The target is a peptidase from Pseudomonadota.

Target sequence: MIATIRHKGLRHLYERGETHGVSGDQIKRLRRILILLDNAASLDDLDAMPGMRLHPKTGDLKGMWSLSVTGNWRVVFRFDDGDVNDVDLLDYH

Starting nanobody, numbered sequentially along the chain: QVQLQESGGGLVQAGGSLRLSCAASGNIRGINNMGWYRQAPGKEREFVAAILQNGKINYADSVKGRFTISRDNAKNTVYLQMNSLKPEDTAVYYCASILLGYWGQGTQVTVSS

Predicted structure:
Amino acid sequence: MIATIRHKGLRHLYERGETHGVSGDQIKRLRRILILLDNAASLDDLDAMPGMRLHPKTGDLKGMWSLSVTGNWRVVFRFDDGDVNDVDLLDYH
Amino acid sequence: QVQLQESGGGLVQAGGSLRLSCAASGNIRGINNMGWYRQAPGKEREFVAAILQNGKINYADSVKGRFTISRDNAKNTVYLQMNSLKPEDTAVYYCASILLGYWGQGTQVTVSS
């Protein structure tokens, strides 16, 4: 279950369905990712969807995971026993 | 497939109250965050209130203190208690599954002066 979201536009999408804080071409994908994160019991549940590309992060983001959105965009987060924290939307250009 | 059905709309005098209901049916697994929205004629649909999976509640500033959203998980029903109604609250009210993108058909609320 999602507990915290760092990205303001993504938080408004999650909480209010407001789309103006994210790119229009990402909305459908971001909704799918948010549903997945909100319902996942384990990391295996996060890796079950084609094209999501679950990856562990290293370096400054060690302890976080990422899922692919579009192009270089990723959703990153911490996952511990079904709790999802620090959800963010980052561009890895 | 999920179906959302609003009810409880009607005509009410300014200062009055109404309670809207939104019943969810069908394959309701994965319904998480639920919201109420409204659309007046000639205007864009606007956010009214939401109740999240974790129980957090958000209101639009225009309704805060007058409207209360609640949920009965046993009945798969979300409510909107609307108090101190004003003519500017006149709109079609929709409930929605925020993340799944399912919408009800709407219920008319008309507040007369």

All structures are modeled, and the effects on binding are estimates that no experiment has tested.

## Isoleucine and tyrosine

What does Q53I/L99Y do to the nanobody? It is computed to be strongly unfavorable. In CDR2, Ile53 rests against the target's Met1, as glutamine did. In CDR3, Tyr99 keeps leucine's contacts with the target's Tyr14, Leu34 and Ile35, reaches Leu13, and hydrogen-bonds to Asp38 and, through the backbone, Arg31. These gains don't explain the result, and the starting design remains the baseline.

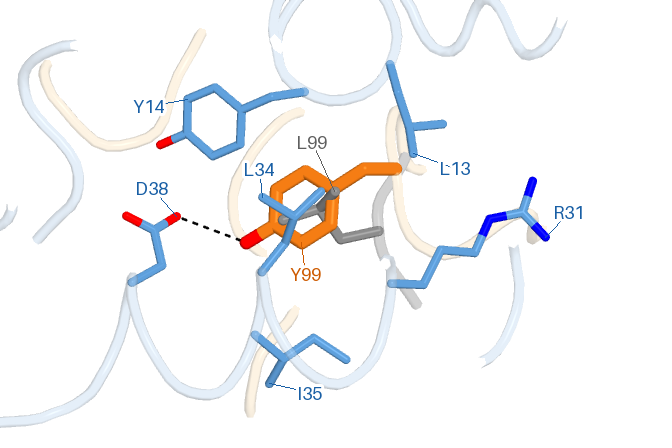
L99Y near the target's Tyr14, Leu34, Ile35 and Asp38, with the old side chain gray, the new one orange and target residues blue. These views use one predicted model apiece and draw its polar contacts as dashes; some don't hold up in repeat predictions, and the text doesn't count them.

## Both ends of CDR2

How does A50I/Y59L fare? The pair is computed to be unfavorable. Ile50 presses on the target's Glu15, which alanine only brushed, but Leu59 gives up tyrosine's light touch on Arg16. The binder's Ile98 also loses Arg16, so a looser hold on that arginine may be the cost.

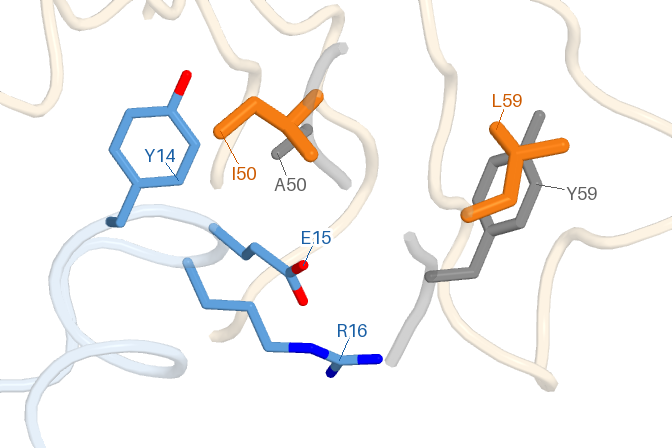
A50I and Y59L beside the target's Tyr14, Glu15 and Arg16.

## Arginine in CDR2

What about Q53R/N54S/N58G? This mutant is computed to be favorable and becomes the baseline. Arg53 keeps the contact with the target's Met1 and adds hydrogen bonds to Asn39 and the Asp38 backbone, while the binder's Asn32 loses its bond to Asp38. Ser54 and Gly58 replace residues that only grazed the target. Arginine's reach and hydrogen-bond donors plausibly help, though no swap is tested alone.

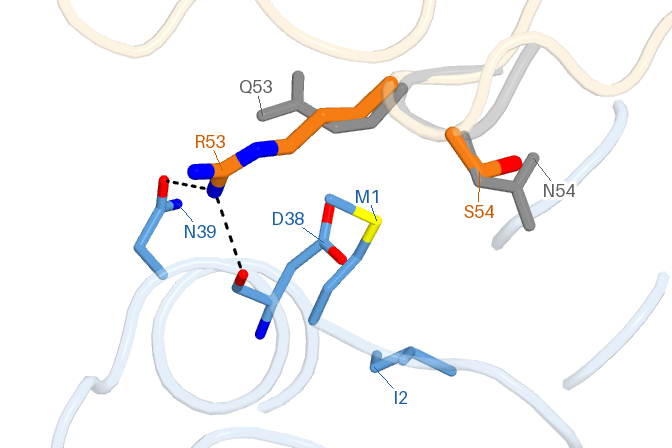
Q53R and N54S near the target's Met1, Asp38 and Asn39.

## Larger side chains

Is there room for N32H/N33Q/L99Y? The change is computed to be highly unfavorable, with no reliable pose. In the baseline's CDR1, Asn32 hydrogen-bonds to the target's Asn39, and Asn33 lies against Tyr14 and bonds to its backbone. Glutamine may be too long for that arrangement, but the swaps at 32 and 99 could also be responsible.

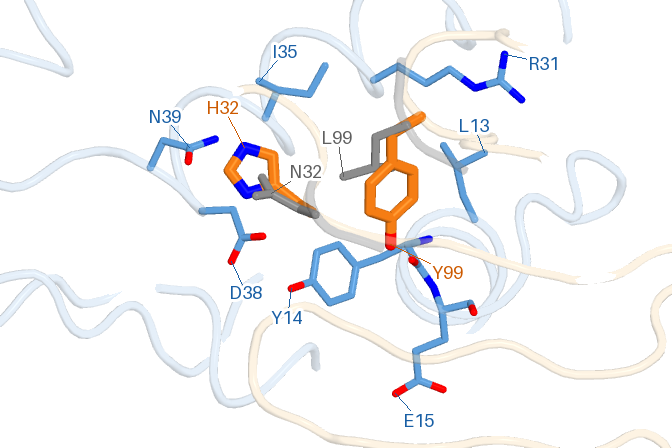
L99Y and N32H laid onto the baseline pose, near the target's Tyr14, Ile35 and Asn39.

## Serine and glutamate

Where does N32S/L100E lead? It is computed to be favorable, and both swaps carry forward. Ser32 drops the hydrogen bond to the target's Asn39, while Glu100 in CDR3 skims Ile35 much as leucine did. The contacts offer no clear reason for the gain, but the Asn32 bond appears dispensable.

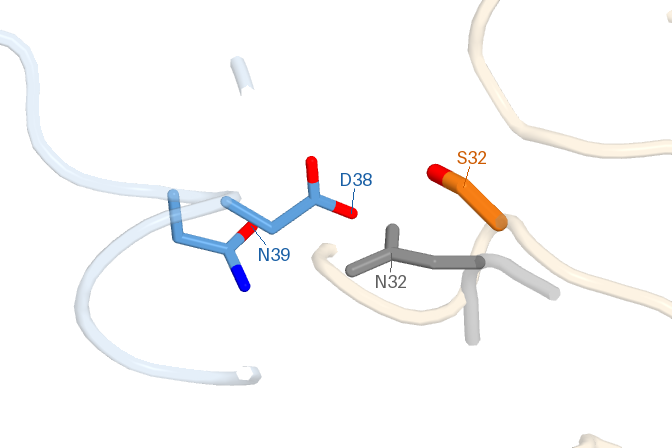
N32S beside the target's Asp38 and Asn39.

## Methionine and leucine

What happens with L52M/E100L? The result is computed to be unfavorable. Met52 covers the target's Tyr14 and Glu15 as leucine did, and the restored Leu100 sits more firmly on Ile35. However, the binder's Tyr59 loses a backbone hydrogen bond that it makes to Arg16 in the baseline. Extra nonpolar contact at 100 is not enough to carry this pair.

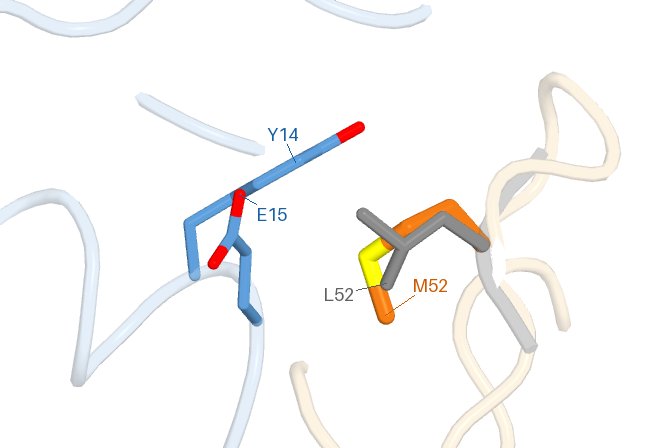
L52M beside the target's Tyr14 and Glu15.

## Hydrophobic shapes in CDR3

Can I98L/L99F stand in for the original pair? It is computed to be very unfavorable. Leu98 still meets the target's Glu15 and Arg16 but loses isoleucine's backbone bond to Arg31, and the binder's Tyr59 loses its bond to Arg16. Phe99 keeps leucine's contacts and adds Leu13. Both swaps stay hydrophobic, which suggests that shape matters here.

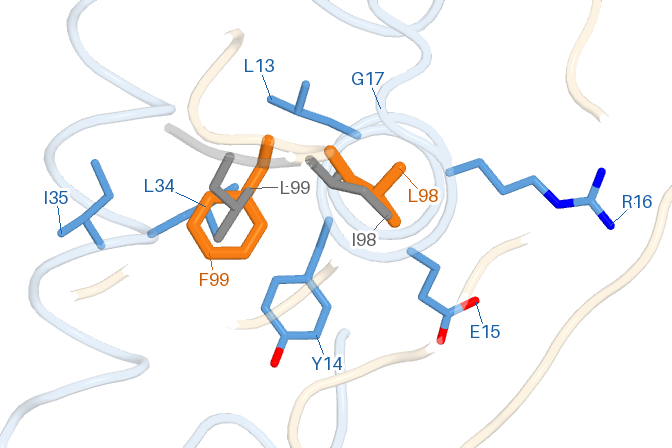
L99F and I98L near the target's Tyr14, Arg16, Leu34 and Ile35.

## Two serines and an aspartate

How does G30S/N33D/Y59S compare? The trio is computed to be sharply unfavorable, and its placement is uncertain. Gly30 only brushed the target's Asn39, but Asn33 bonded to the Tyr14 backbone and Tyr59 to Arg16. Aspartate lacks asparagine's donor group and would put a negative charge near the target's Asp38, possibly contributing to the loss.

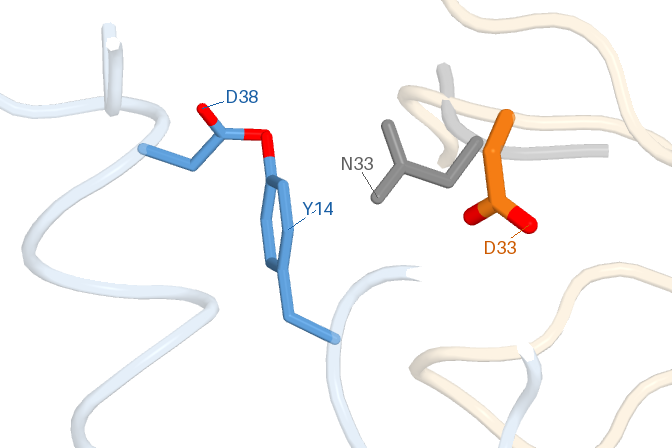
N33D laid onto the baseline pose, near the target's Tyr14 and Asp38.

## Polar swaps in two loops

What comes of G30D/I98Q? It is computed to be markedly unfavorable. Asp30 makes no lasting contact. Gln98 stays on the target's Arg16 and hydrogen-bonds to the Glu15 backbone, but the bond from 98 to Arg31 disappears, as does the one from the binder's Tyr59 to Arg16. The new polar contact may be a poor trade for isoleucine's fit.

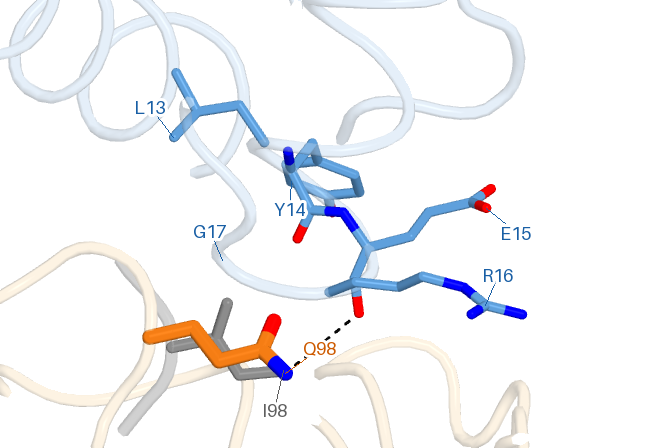
I98Q beside the target's Glu15, Arg16 and Gly17.

## Charges and a ring

And N33D/L52Y/S54K? This combination is computed to be strongly unfavorable, yielding no trustworthy pose. It alters Asn33 and Leu52, which both lie against the target's Tyr14, along with Ser54 on Met1. Aspartate again removes a donor, and tyrosine could crowd leucine's space, but their effects cannot be separated.

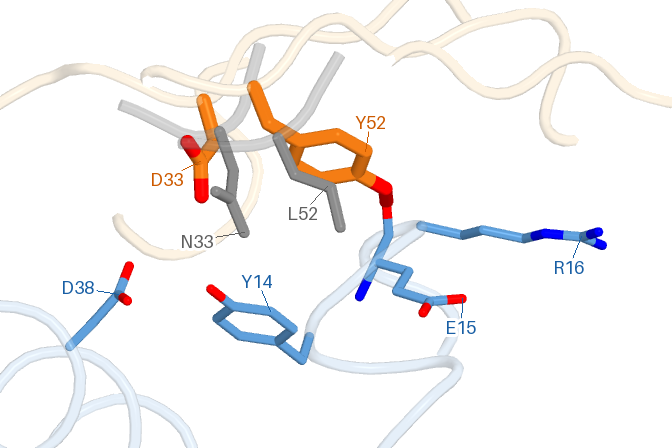
L52Y and N33D near the target's Tyr14, Glu15 and Asp38.

## Shorter polar residues

What follows from R53S/L99D? The mutant is computed to be highly unfavorable, and the model cannot place it with confidence. Serine probably cannot match Arg53's reach to the target's Asp38 and Asn39. Aspartate would put a charge where Leu99 meets Tyr14, Leu34 and Ile35, and shielding a charge from water is usually costly.

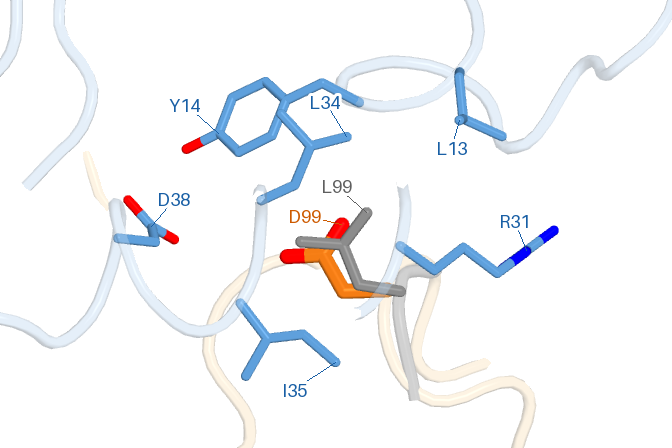
L99D laid onto the baseline pose, near the target's Tyr14, Leu34 and Ile35.

## Glycine and threonine

Do the small swaps N33G/S54T matter? Together they are computed to be very unfavorable, again without a dependable pose. Threonine adds just a methyl group to a residue touching the target's Met1, while glycine removes the whole side chain that rested on Tyr14. Losing Asn33 seems the likelier cause.

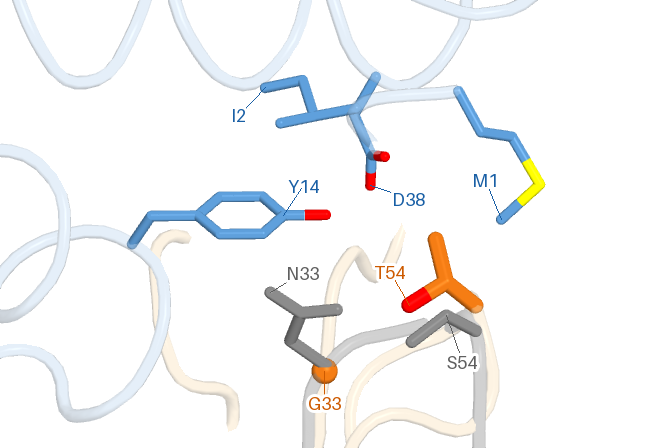
S54T and N33G near the target's Met1, Tyr14 and Asp38.

## Along CDR1

What does R29V/I31K bring? It is computed to be favorable and becomes the new baseline. Neither position holds a steady target contact before or after, so direct contacts don't explain the gain. Moving the positive charge and the branched side chain might influence the loop's shape.

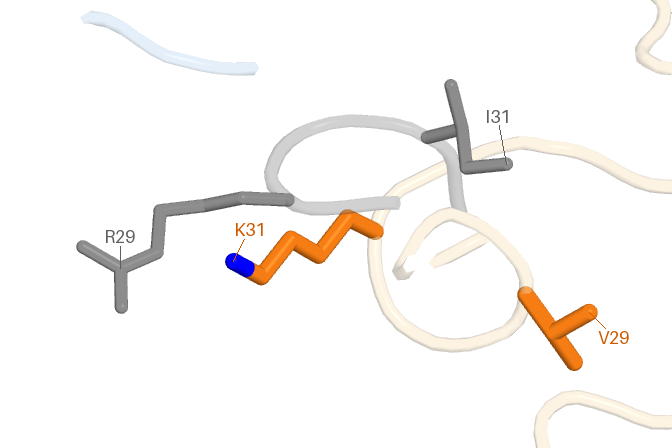
I31K and R29V, with no target residue close enough to be drawn.

## Isoleucine and glutamine

How does R53I/I98Q turn out? It is computed to be deeply unfavorable, and the pose shifts. Ile53 loses arginine's contacts with the target's Met1, Asp38 and Asn39. Gln98 leaves Arg16 and only grazes Tyr14, while the binder's Glu100 comes off Ile35, where it rests in this baseline. CDR2 and CDR3 both appear to lose their footing.

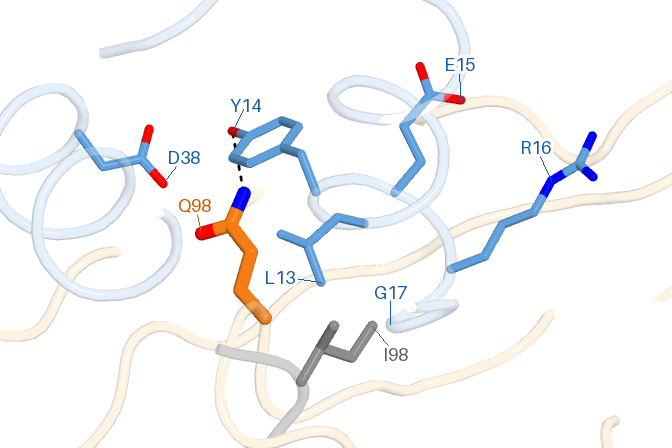
I98Q near the target's Tyr14, Glu15 and Arg16.

## Moving a tyrosine

What is the effect of Y59L/I98Y? It is computed to be strongly unfavorable, with no convincing placement. In the baseline, Tyr59 brushes the target's Arg16 and Ile98 lies against it. A ring at 98 may be too bulky, although Y59L also appeared in an earlier unfavorable pair.

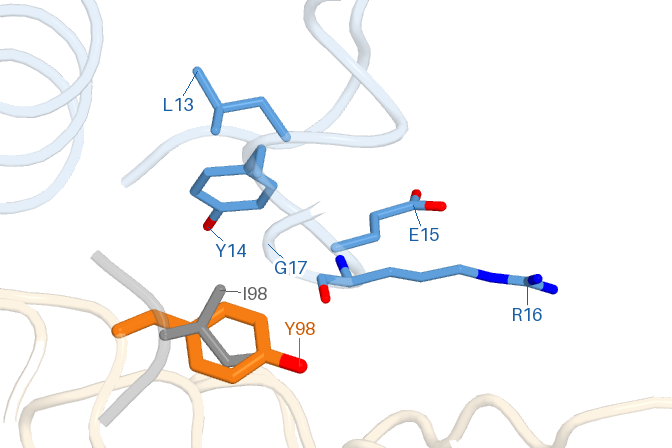
I98Y laid onto the baseline pose, near the target's Glu15, Arg16 and Gly17.

## Lysine and valine

And Y59K/I98V at the same positions? This pair is computed to be unfavorable, though less severely. Lys59 brushes the target's Arg16 as tyrosine did, now with a like charge. Val98 only skims Leu13 through Gly17 and Arg31. Valine keeps isoleucine's branching but may be too short to settle against Arg16.

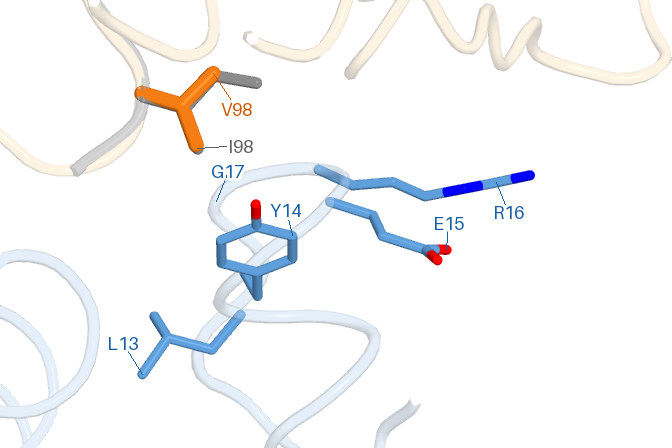
I98V beside the target's Tyr14, Glu15 and Arg16.

## Valine and phenylalanine

What does S54V/L99F do? It is computed to be very unfavorable. Val54 sits more firmly on the target's Met1, and Phe99 retains Tyr14, Leu34 and Ile35. The binder's Arg53 trades its Asn39 hydrogen bond for a salt bridge with Asp38, and Glu100 loses Ile35. The larger side chains may nudge their neighbors out of position.

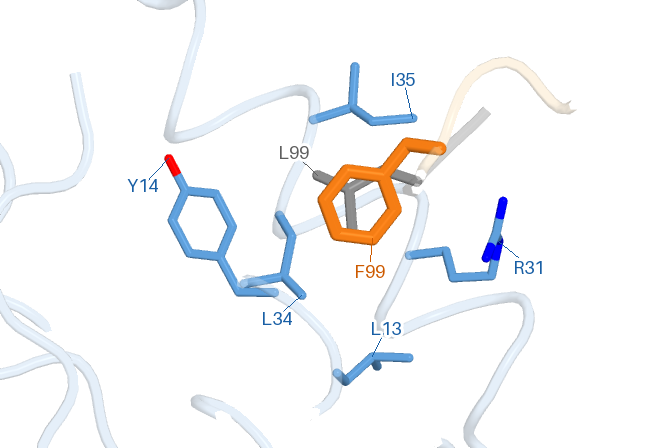
L99F beside the target's Tyr14, Leu34 and Ile35.

## What the target wants

The best design carries R29V/I31K/N32S/Q53R/N54S/N58G/L100E. It is computed to be far more favorable than the start, with a confidently modeled interface.

Final sequence: QVQLQESGGGLVQAGGSLRLSCAASGNIVGKSNMGWYRQAPGKEREFVAAILRSGKIGYADSVKGRFTISRDNAKNTVYLQMNSLKPEDTAVYYCASILEGYWGQGTQVTVSS

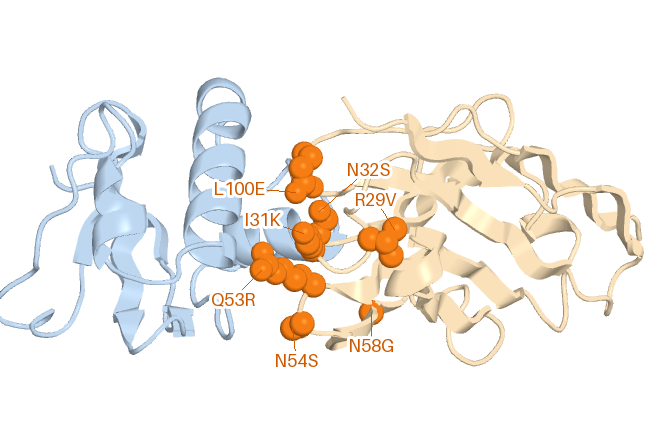
The final complex, with the target pale blue, the binder pale orange and side chains that differ from the start as orange spheres.

The predictions favor branched, nonpolar residues in CDR3: Ile98 against the target's Arg16, and Leu99 on Tyr14, Leu34 and Ile35, with Glu100 alongside Ile35. They also favor a compact amide, Asn33, at the target's Tyr14, and a long hydrogen-bond donor, Arg53, reaching Met1, Asp38 and Asn39. The binder's Leu52 covers Glu15, while its framework residues Tyr37 and Phe47, never varied, hold Arg16.

Every mutant altering binder position 33, 52, 59, 98 or 99 is computed to be unfavorable, though always with other swaps present. With that caveat, the predictions favor keeping those residues and avoiding rings or polar groups at 98 and 99, acid at 33, and the loss of Arg53. Positions 29, 31 and 32 offer more freedom, and added contacts alone are a poor guide to predicted binding.